Interviewer: The target is dTMP kinase from Pentapetalae: MISSYLANQSNLDDRAIHLLFSAIRWEKRSLMESKLRSGTTLIVDRYSFSGVAFSSAKGLDMKWCKAPEAGLLAPDVVIYLDISRAAERGGYGGERYEKLEFQKKVAQSYTTLQDSTWKIVDATLPIEIVEEQLRRIVVECVMTCHKGKPFAHLWQN

The starting nanobody, numbered sequentially along its chain: QVQLVESGGGLVQAGDSLRLACAASGITFNIIVMGWFRQAPGKEREYIARIYLGSGRTYYADSVKGRYTISRDNAKNTAYLQMNSLKPEDTANYYCAAIRALYEDDMIALKLYWGQGTQVTVSS

Predicted starting complex, target first:
Amino acid sequence: MISSYLANQSNLDDRAIHLLFSAIRWEKRSLMESKLRSGTTLIVDRYSFSGVAFSSAKGLDMKWCKAPEAGLLAPDVVIYLDISRAAERGGYGGERYEKLEFQKKVAQSYTTLQDSTWKIVDATLPIEIVEEQLRRIVVECVMTCHKGKPFAHLWQN
Amino acid sequence: QVQLVESGGGLVQAGDSLRLACAASGITFNIIVMGWFRQAPGKEREYIARIYLGSGRTYYADSVKGRYTISRDNAKNTAYLQMNSLKPEDTANYYCAAIRALYEDDMIALKLYWGQGTQVTVSS
């Protein structure tokens, strides 16, 4: 229940929060490996990429943020839901201006983290279209997964 | 935990039609997709078609588009593949596949199940 505890703590240092979330991901690694070896495909929300992007946007050094994540399982596919077109239209109110600046920093961090495993989905499209695109990506991944493929690991160089 | 049994294969003439069925049994709740693959001797397994059991939306490989139709009967946990205008190059072992979604902790686990296959032979 560490994640539940963290959600209720407003005065923790940003570095401490980052490291506690990293610890949670490490605690789940062996379970994830076991399921993957049995042929199961896993969908994981807000994995290491979110942790690094958000901590970096708060001003923490990106190399420092990535270090505790190095060696965790690397996903075969990363689905990035891009909302940049909503921000271009100024759909945010004045009270949301500071959140817009933070979200820009988060988006910049994601761009730095992107690689060939990322699939960019325009999340400003109608929800039915976005859902269909997500379903296609996931089902294709499930149906093309190769048993016996060696696991890849995050940011080990 | 999920068993898939294909039926409806056999020997037919070029130009004929054939309907395959795939019945799912066992723990069938949360099966979200059913589909078909085929494998000709000496070739890799080829994706054919899939259907999303909730929405009924269908997808087809280009090699069979316009000739094959996938459908479902959710009450029977069964998917069907209607194959029309069959050609000798459609000769293959046809495999049913199903994807079941399981919610475990903060993850969604997707498990792929395969049937034993049913042989379709199209003579010229």
């Amino acid at each position: 229940m560490i994640s539940s505890y963290l959600a209720n703590q407003s005065n923790l240092d940003d570095r401490a929060i980052h490291l506690l979330f990293s610890a949670i991901r490490w605690e789940k690694r062996s379970l994830m490996e076991s399921k993957l070896r049995s042929g199961t495909t896993l969908i994981v929300d807000r994995y290491s990429f979110s942790g690094v992007a958000f901590s970096s946007a708060k001003g923490l050094d990106m190399k420092w943020c990535k270090a505790p994540e190095a060696g965790l399982l690397a996903p075969d596919v990363v689905i990035y839901l891009d909302i940049s077109r909503a921000a271009e239209r100024g759909g945010y109110g004045g009270e949301r201006y500071e959140k817009l600046e933070f979200q820009k920093k988060v988006a910049q961090s994601y761009t730095t983290l992107q690689d060939s495993t990322w699939k960019i989905v325009d999340a400003t499209l109608p929800i039915e279209i976005v859902e269909e695109q997500l379903r296609r990506i996931v089902v294709e991944c499930v149906m093309t997964c190769h048993k016996g493929k060696p696991f890849a690991h995050l940011w080990q160089n | 935990q999920v068993q898939l049994v294909e039926s409806g294969g056999g020997l037919v003439q070029a130009g004929d039609s054939l309907r395959l069925a795939c019945a799912a049994s066992g723990i069938t709740f949360n099966i979200i997709v059913m589909g078909w693959f085929r494998q000709a001797p000496g070739k890799e397994r080829e994706y054919i078609a899939r259907i999303y059991l909730g929405s009924g939306r269908t997808y087809y490989a280009d090699s069979v588009k316009g000739r094959y139709t996938i459908s479902r009967d959710n009450a029977k946990n069964t998917a069907y593949l209607q194959m029309n205008s069959l050609k000798p190059e459609d000769t293959a072992n046809y495999y049913c596949a199903a994807i079941r979604a399981l919610y475990e902790d903060d993850m969604i686990a997707l498990k792929l199940y395969w049937g034993q296959g049913t042989q379709v032979t199209v003579s010229s």

Designer: Every structure and outcome here is a computed prediction, with no experiment to confirm it.

Interviewer: The first step is Y59E/L110S in the binder. Y59, in CDR2, hydrogen-bonds to target E132 and rests against R136. L110, in CDR3, pairs its backbone with target T41 and lies against I43 and V142. In what direction, if any, does predicted binding move?

Designer: Sharply downward, with no reliable placement on the target. Glutamate may repel target E132, and serine may leave a hydrophobic patch uncovered, but this step cannot separate the two.

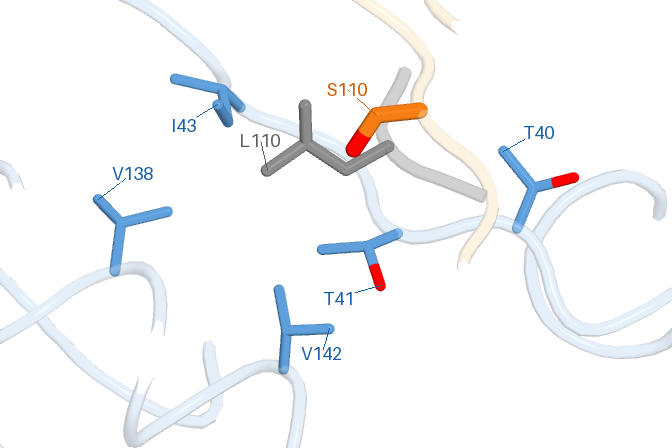
L110S near target T41, I43 and V142, with the old side chain gray, the new one orange and target residues blue. Only one of the repeated predictions is pictured each time, with dashes for its possible hydrogen bonds; the text goes by what most predictions agree on, which may be fewer bonds.

Interviewer: Does L110V alone, at that same patch, improve predicted binding?

Designer: No, it stays about the same, so the starting design remains the running best. Valine keeps the backbone bond and touches target T41, I43 and V142, while binder D105 gains contacts with target K28, L31 and K35. A smaller hydrophobic side chain apparently suffices.

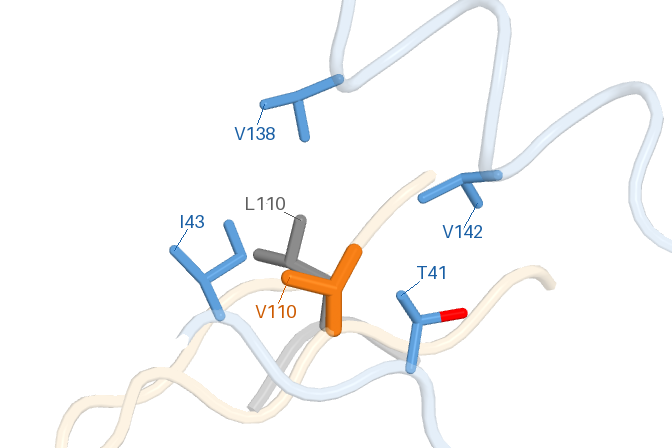
L110V beside target T41, I43 and V142.

Interviewer: In S55N/K111N, the old CDR2 serine grazes target R135, and the old CDR3 lysine grazes target T40. How does this variant stack up against the running best?

Designer: Ahead of it in the prediction, and both swaps carry forward. Binder N55 remains peripheral, but N111 settles against target T40 and hydrogen-bonds to it. A short amide may suit that loop better than a long lysine, though neither swap is isolated.

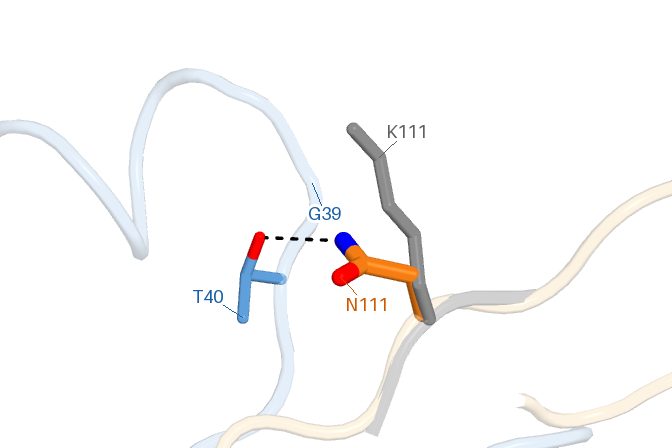
K111N beside target G39 and T40.

Interviewer: Next is R50F/L110D. Binder R50, in CDR2, touches target V139 and sits near the similarly charged R136; binder L110 covers target I43 and V142. Is the variant predicted to hold on more tightly?

Designer: Seemingly not; its grip loosens greatly, and no dependable bound arrangement emerges. Burying aspartate's charge against hydrophobic residues is a plausible cost, although R50F may contribute.

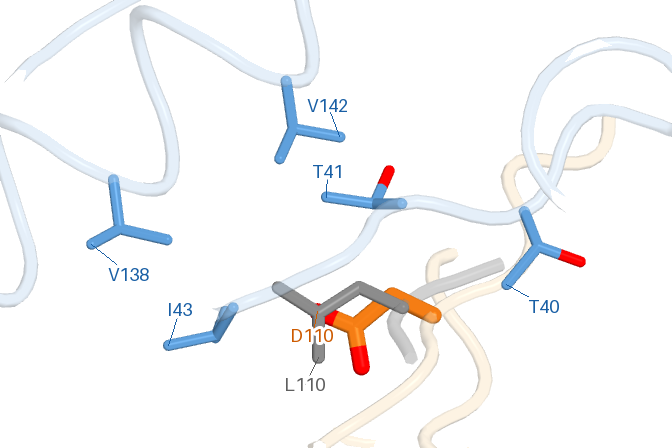
L110D near target T41, I43 and V142.

Interviewer: Y59L/I99E/L112P replaces the tyrosine bonded to target E132 and two CDR3 residues. I99 contacts target V139, V142 and M143, and L112 brushes the latter two. Does it help or hurt?

Designer: It hurts predicted binding badly, leaving the binder's placement uncertain. Glutamate brings charge to a greasy helix face, and proline could distort the loop. Any of the three swaps may share the blame.

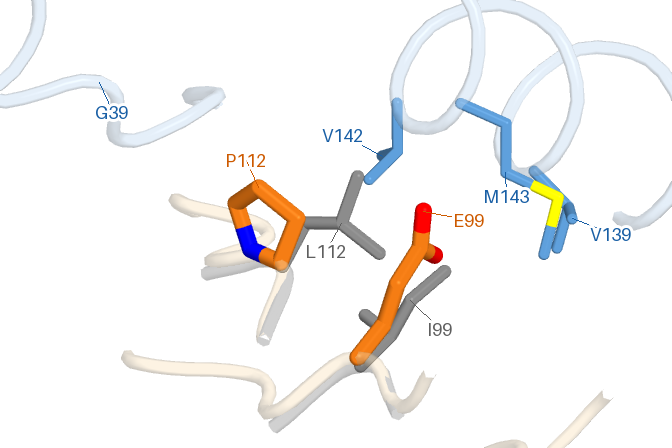
L112P and I99E, laid onto the earlier design's pose, near target V139, V142 and M143.

Interviewer: I99V/I108L shortens that same isoleucine and changes CDR3's I108, which meets target I43 through both packing and a backbone hydrogen bond. Which way does predicted binding move?

Designer: It stays put, and neither swap is kept. Binder L108 preserves both interactions, V99 retains only target V142, and binder D105 picks up target K28 and L31. These modest hydrophobic changes seem tolerable together.

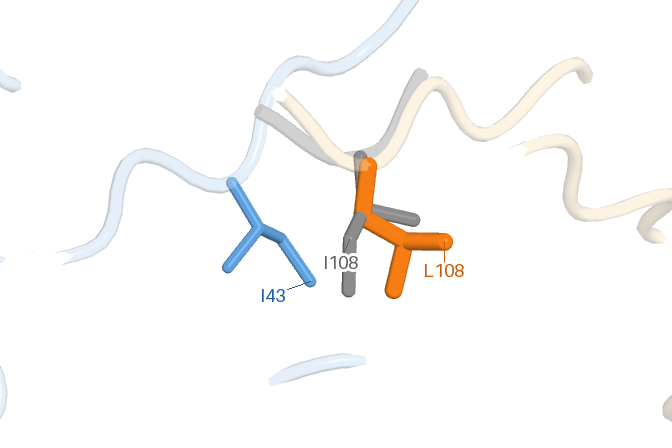
I108L beside target I43.

Interviewer: Now R50W/Y52F/N111S. Binder R50 touches target V139. Y52, also in CDR2, lies against target R135 and V139 and bonds to the R135 backbone. Binder N111 bonds to target T40. Is predicted binding better?

Designer: No, it is worse. The tryptophan reaches target V139 and M143, but binder I99 loses V139. The phenylalanine keeps its packing without the hydrogen bond, and the serine hardly reaches T40. Losing those polar links may outweigh anything tryptophan adds.

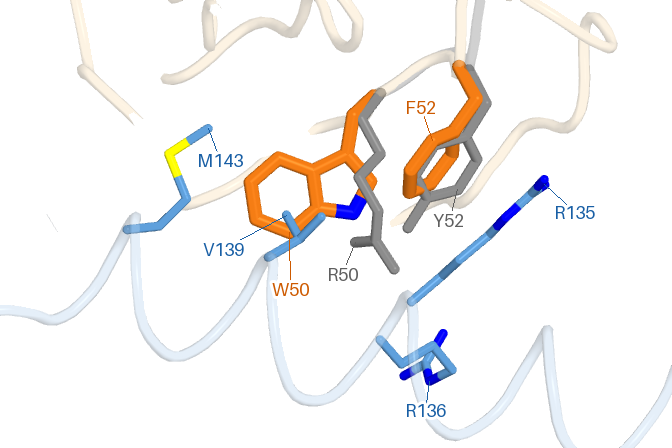
R50W and Y52F near target R135, R136, V139 and M143.

Interviewer: I32F changes a CDR1 residue with no lasting target contact. How does it compare with the running best?

Designer: It comes out ahead on predicted binding and is kept. The ring reaches target V139, probably covering hydrophobic surface that isoleucine cannot. Binder D105 also gains a backbone hydrogen bond to target K28 and contact with L31, so some benefit may be indirect.

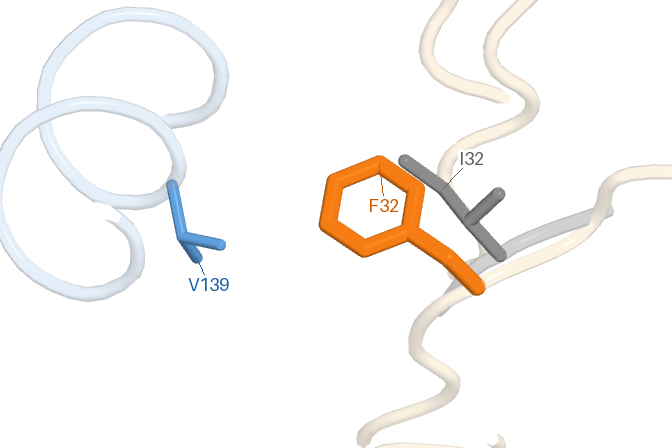
I32F beside target V139.

Interviewer: In F29S/L102Y/D106G, neither CDR1's F29 nor CDR3's L102 steadily touches the target, while CDR3's D106 forms a salt bridge with target K28. Does the modelled grip tighten?

Designer: Seemingly yes, and all three swaps join the running best. Binder S29 and Y102 still make no steady contact, and G106 only skims target K28, without the salt bridge. The contacts don't explain this gain.

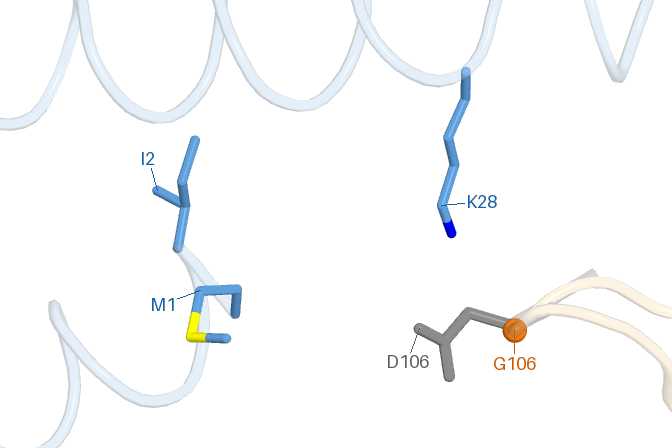
D106G near target M1, I2 and K28.

Interviewer: F32H/I108V changes the ring on target V139 and the isoleucine paired with target I43. Help or hurt?

Designer: It hurts, by the prediction. Valine keeps its backbone bond and packing, but histidine loses V139. Binder L112 and framework W114 also come off target M143, despite new contacts from CDR2. Poorer hydrophobic coverage of that helix is a likely reason, though I108V cannot be cleared.

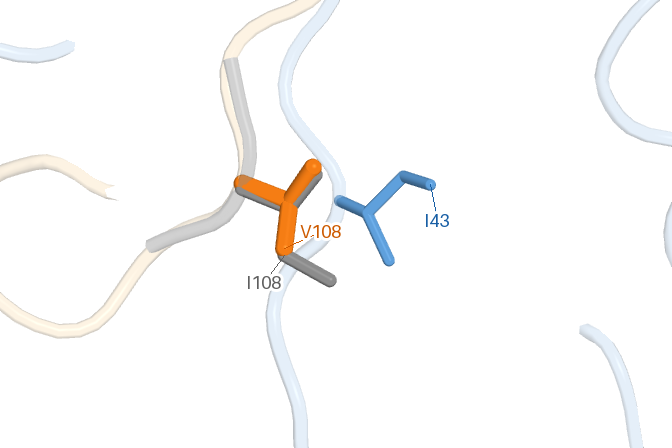
I108V beside target I43.

Interviewer: Take R57Y/L110D/N111H. R57, in CDR2, forms a salt bridge with target E132; the leucine covers target T41, I43 and V142; the asparagine bonds to target T40. Where does predicted binding go?

Designer: Steeply downward, with no trustworthy docking position. Aspartate at binder position 110 again accompanies a collapse, consistent with that patch disfavoring charge, but the other swaps also replace interacting residues.

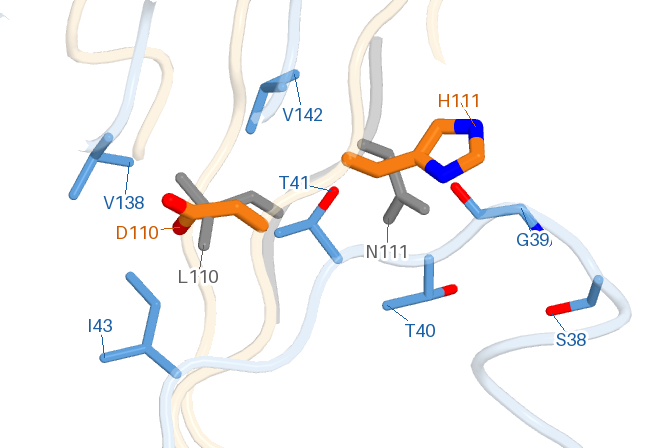
L110D and N111H near target T40, T41, I43 and V142.

Interviewer: Next, V33I/M107W/A109L. CDR1's V33 brushes target V139. In CDR3, M107 nestles against target M32, L42 and V44, and A109 skims target T40 through L42. Does predicted binding improve?

Designer: No, it gets worse. Binder I33 stays marginal, the tryptophan adds target K28 and L31, and the leucine presses against target K35, T40 and L42. Meanwhile, binder F32 and Y52 both lose target V139. Extra bulk on one side may tilt the binder away from the other.

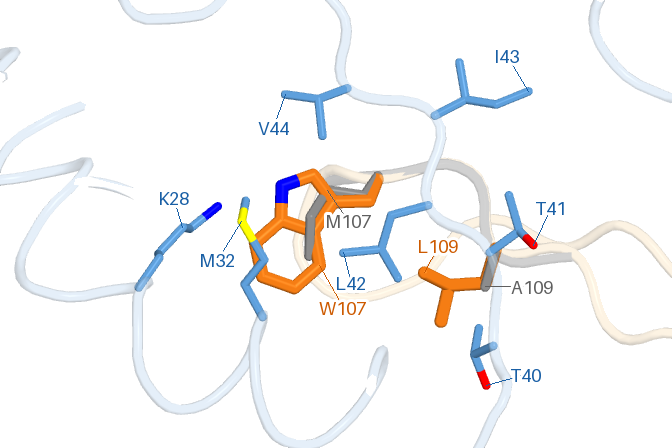
M107W and A109L near target K28, M32, T40, L42 and V44.

Interviewer: L112F alone replaces a CDR3 leucine now resting on target M143. How does it stack up?

Designer: Far behind the running best in predicted binding. The ring touches target V142 as well as M143, but binder W114 loses M143, and binder D105 loses its backbone bond to target K28. The larger side chain probably crowds its neighbors out of position.

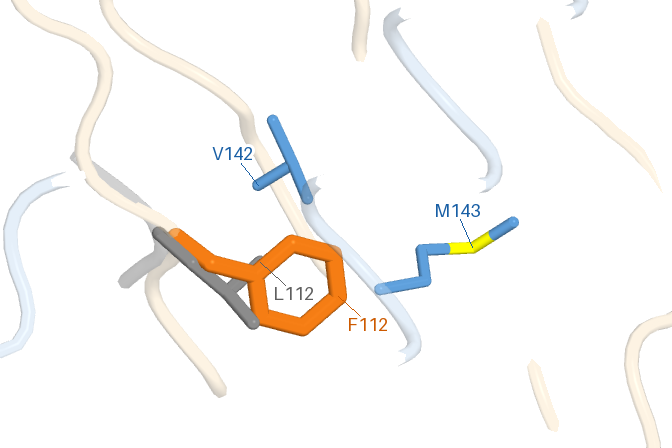
L112F beside target V142 and M143.

Interviewer: N55Q/G106F/L112F combines that swap with changes to binder N55 and G106, which lightly touch target R135 and K28, respectively. Is a tighter hold expected?

Designer: Seemingly not; the predicted grip is much looser. The glutamine has no stable contact, and binder F106 merely grazes target M1 and K28. Binder F112 again touches target V142 and M143 while binder W114 loses contact, suggesting the same crowding.

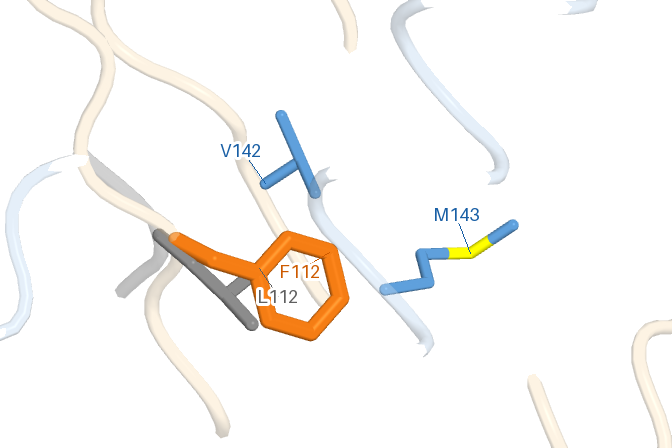
L112F in the combined variant, beside target V142 and M143.

Interviewer: Consider Y52T/R57I/E104D. The tyrosine lies against target R135 and V139, while binder R57 and CDR3's E104 form salt bridges with target E132 and K35, respectively. Does it help or hurt?

Designer: It hurts predicted binding severely. Aspartate preserves the K35 bridge, and threonine hydrogen-bonds to R135 but gives up the ring's packing. Target E132 loses both its salt bridge and its hydrogen bond from binder Y59. That suggests the damage lies in CDR2, without singling out a swap.

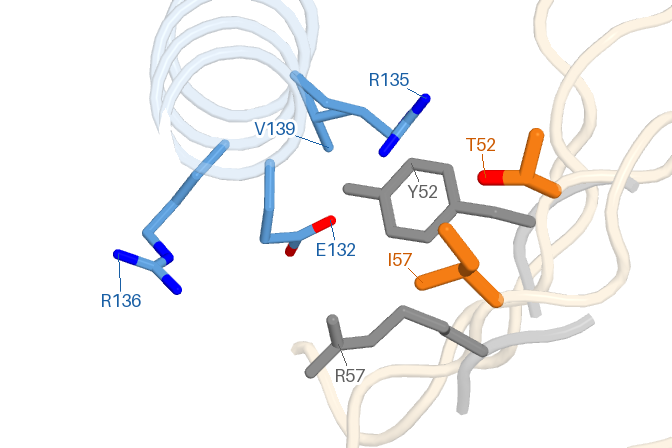
Y52T and R57I near target E132, R135, R136 and V139.

Interviewer: Y59F removes the hydroxyl from the binder tyrosine that touches and hydrogen-bonds to target E132. In what direction, if any, does predicted binding move?

Designer: No direction; it stays about level, and tyrosine is retained. Phenylalanine still leans on E132, so the hydrogen bond appears dispensable, perhaps because binder R57 still pairs with that charge.

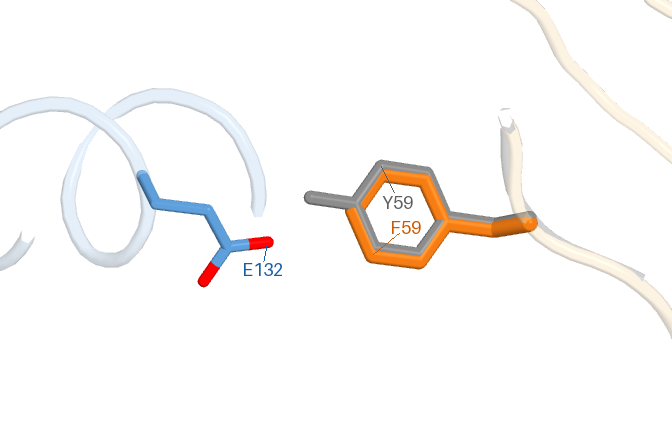
Y59F beside target E132.

Interviewer: L110Q replaces the leucine that bonds to the backbone of target T41 and covers T41, I43 and V142. Is the binder predicted to bind better?

Designer: No, far worse. Glutamine keeps the backbone bond but packs only against I43, and binder W114 loses target M143. Given that valine is tolerated, this single swap suggests the position needs a hydrophobic side chain.

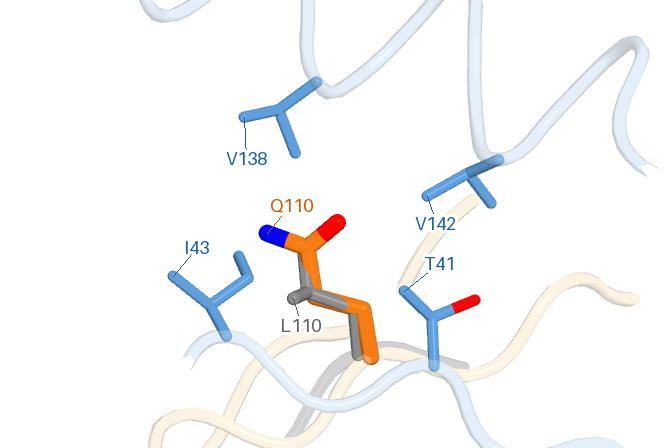
L110Q near target T41, I43 and V142.

Interviewer: Which design is best overall?

Designer: The one carrying F29S/I32F/S55N/L102Y/D106G/K111N, with a confidently modelled interface and far better predicted binding than the start: QVQLVESGGGLVQAGDSLRLACAASGITSNIFVMGWFRQAPGKEREYIARIYLGNGRTYYADSVKGRYTISRDNAKNTAYLQMNSLKPEDTANYYCAAIRAYYEDGMIALNLYWGQGTQVTVSS

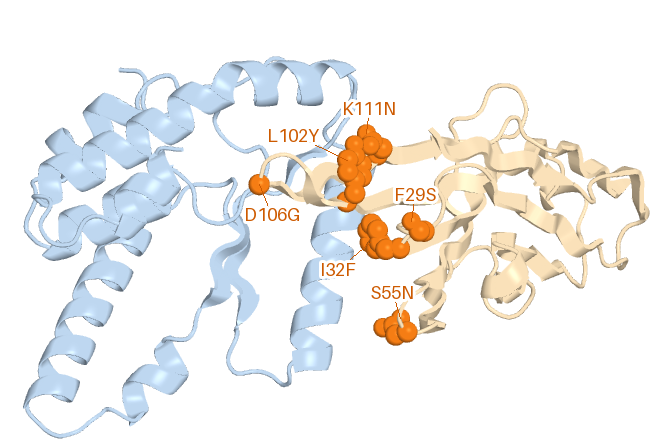
The whole final complex, with the target pale blue, the binder pale orange and side chains that differ from the start as orange spheres.

Interviewer: What does this target want from a binder?

Designer: The predictions favor hydrophobic cover for target V139, V142 and M143, supplied by binder F32, F37, Y52, I99, L110, L112 and W114. The single swaps speak most clearly: phenylalanine over isoleucine at 32, leucine or valine at 110, and leucine over phenylalanine at 112. Alongside, binder I108 and L110 pair backbones with the target strand at I43 and T41, while binder M107 covers target M32, L42 and V44.

Around that core, the favored design has polar partners: binder R57 for target E132, binder E104 and D105 for target K35, and binder N111 for target T40, though their separate contributions are unresolved. Binder position 59 accepts tyrosine or phenylalanine. The predictions argue against polar or charged side chains in the hydrophobic core, and against bulk that gains contacts at its neighbors' expense.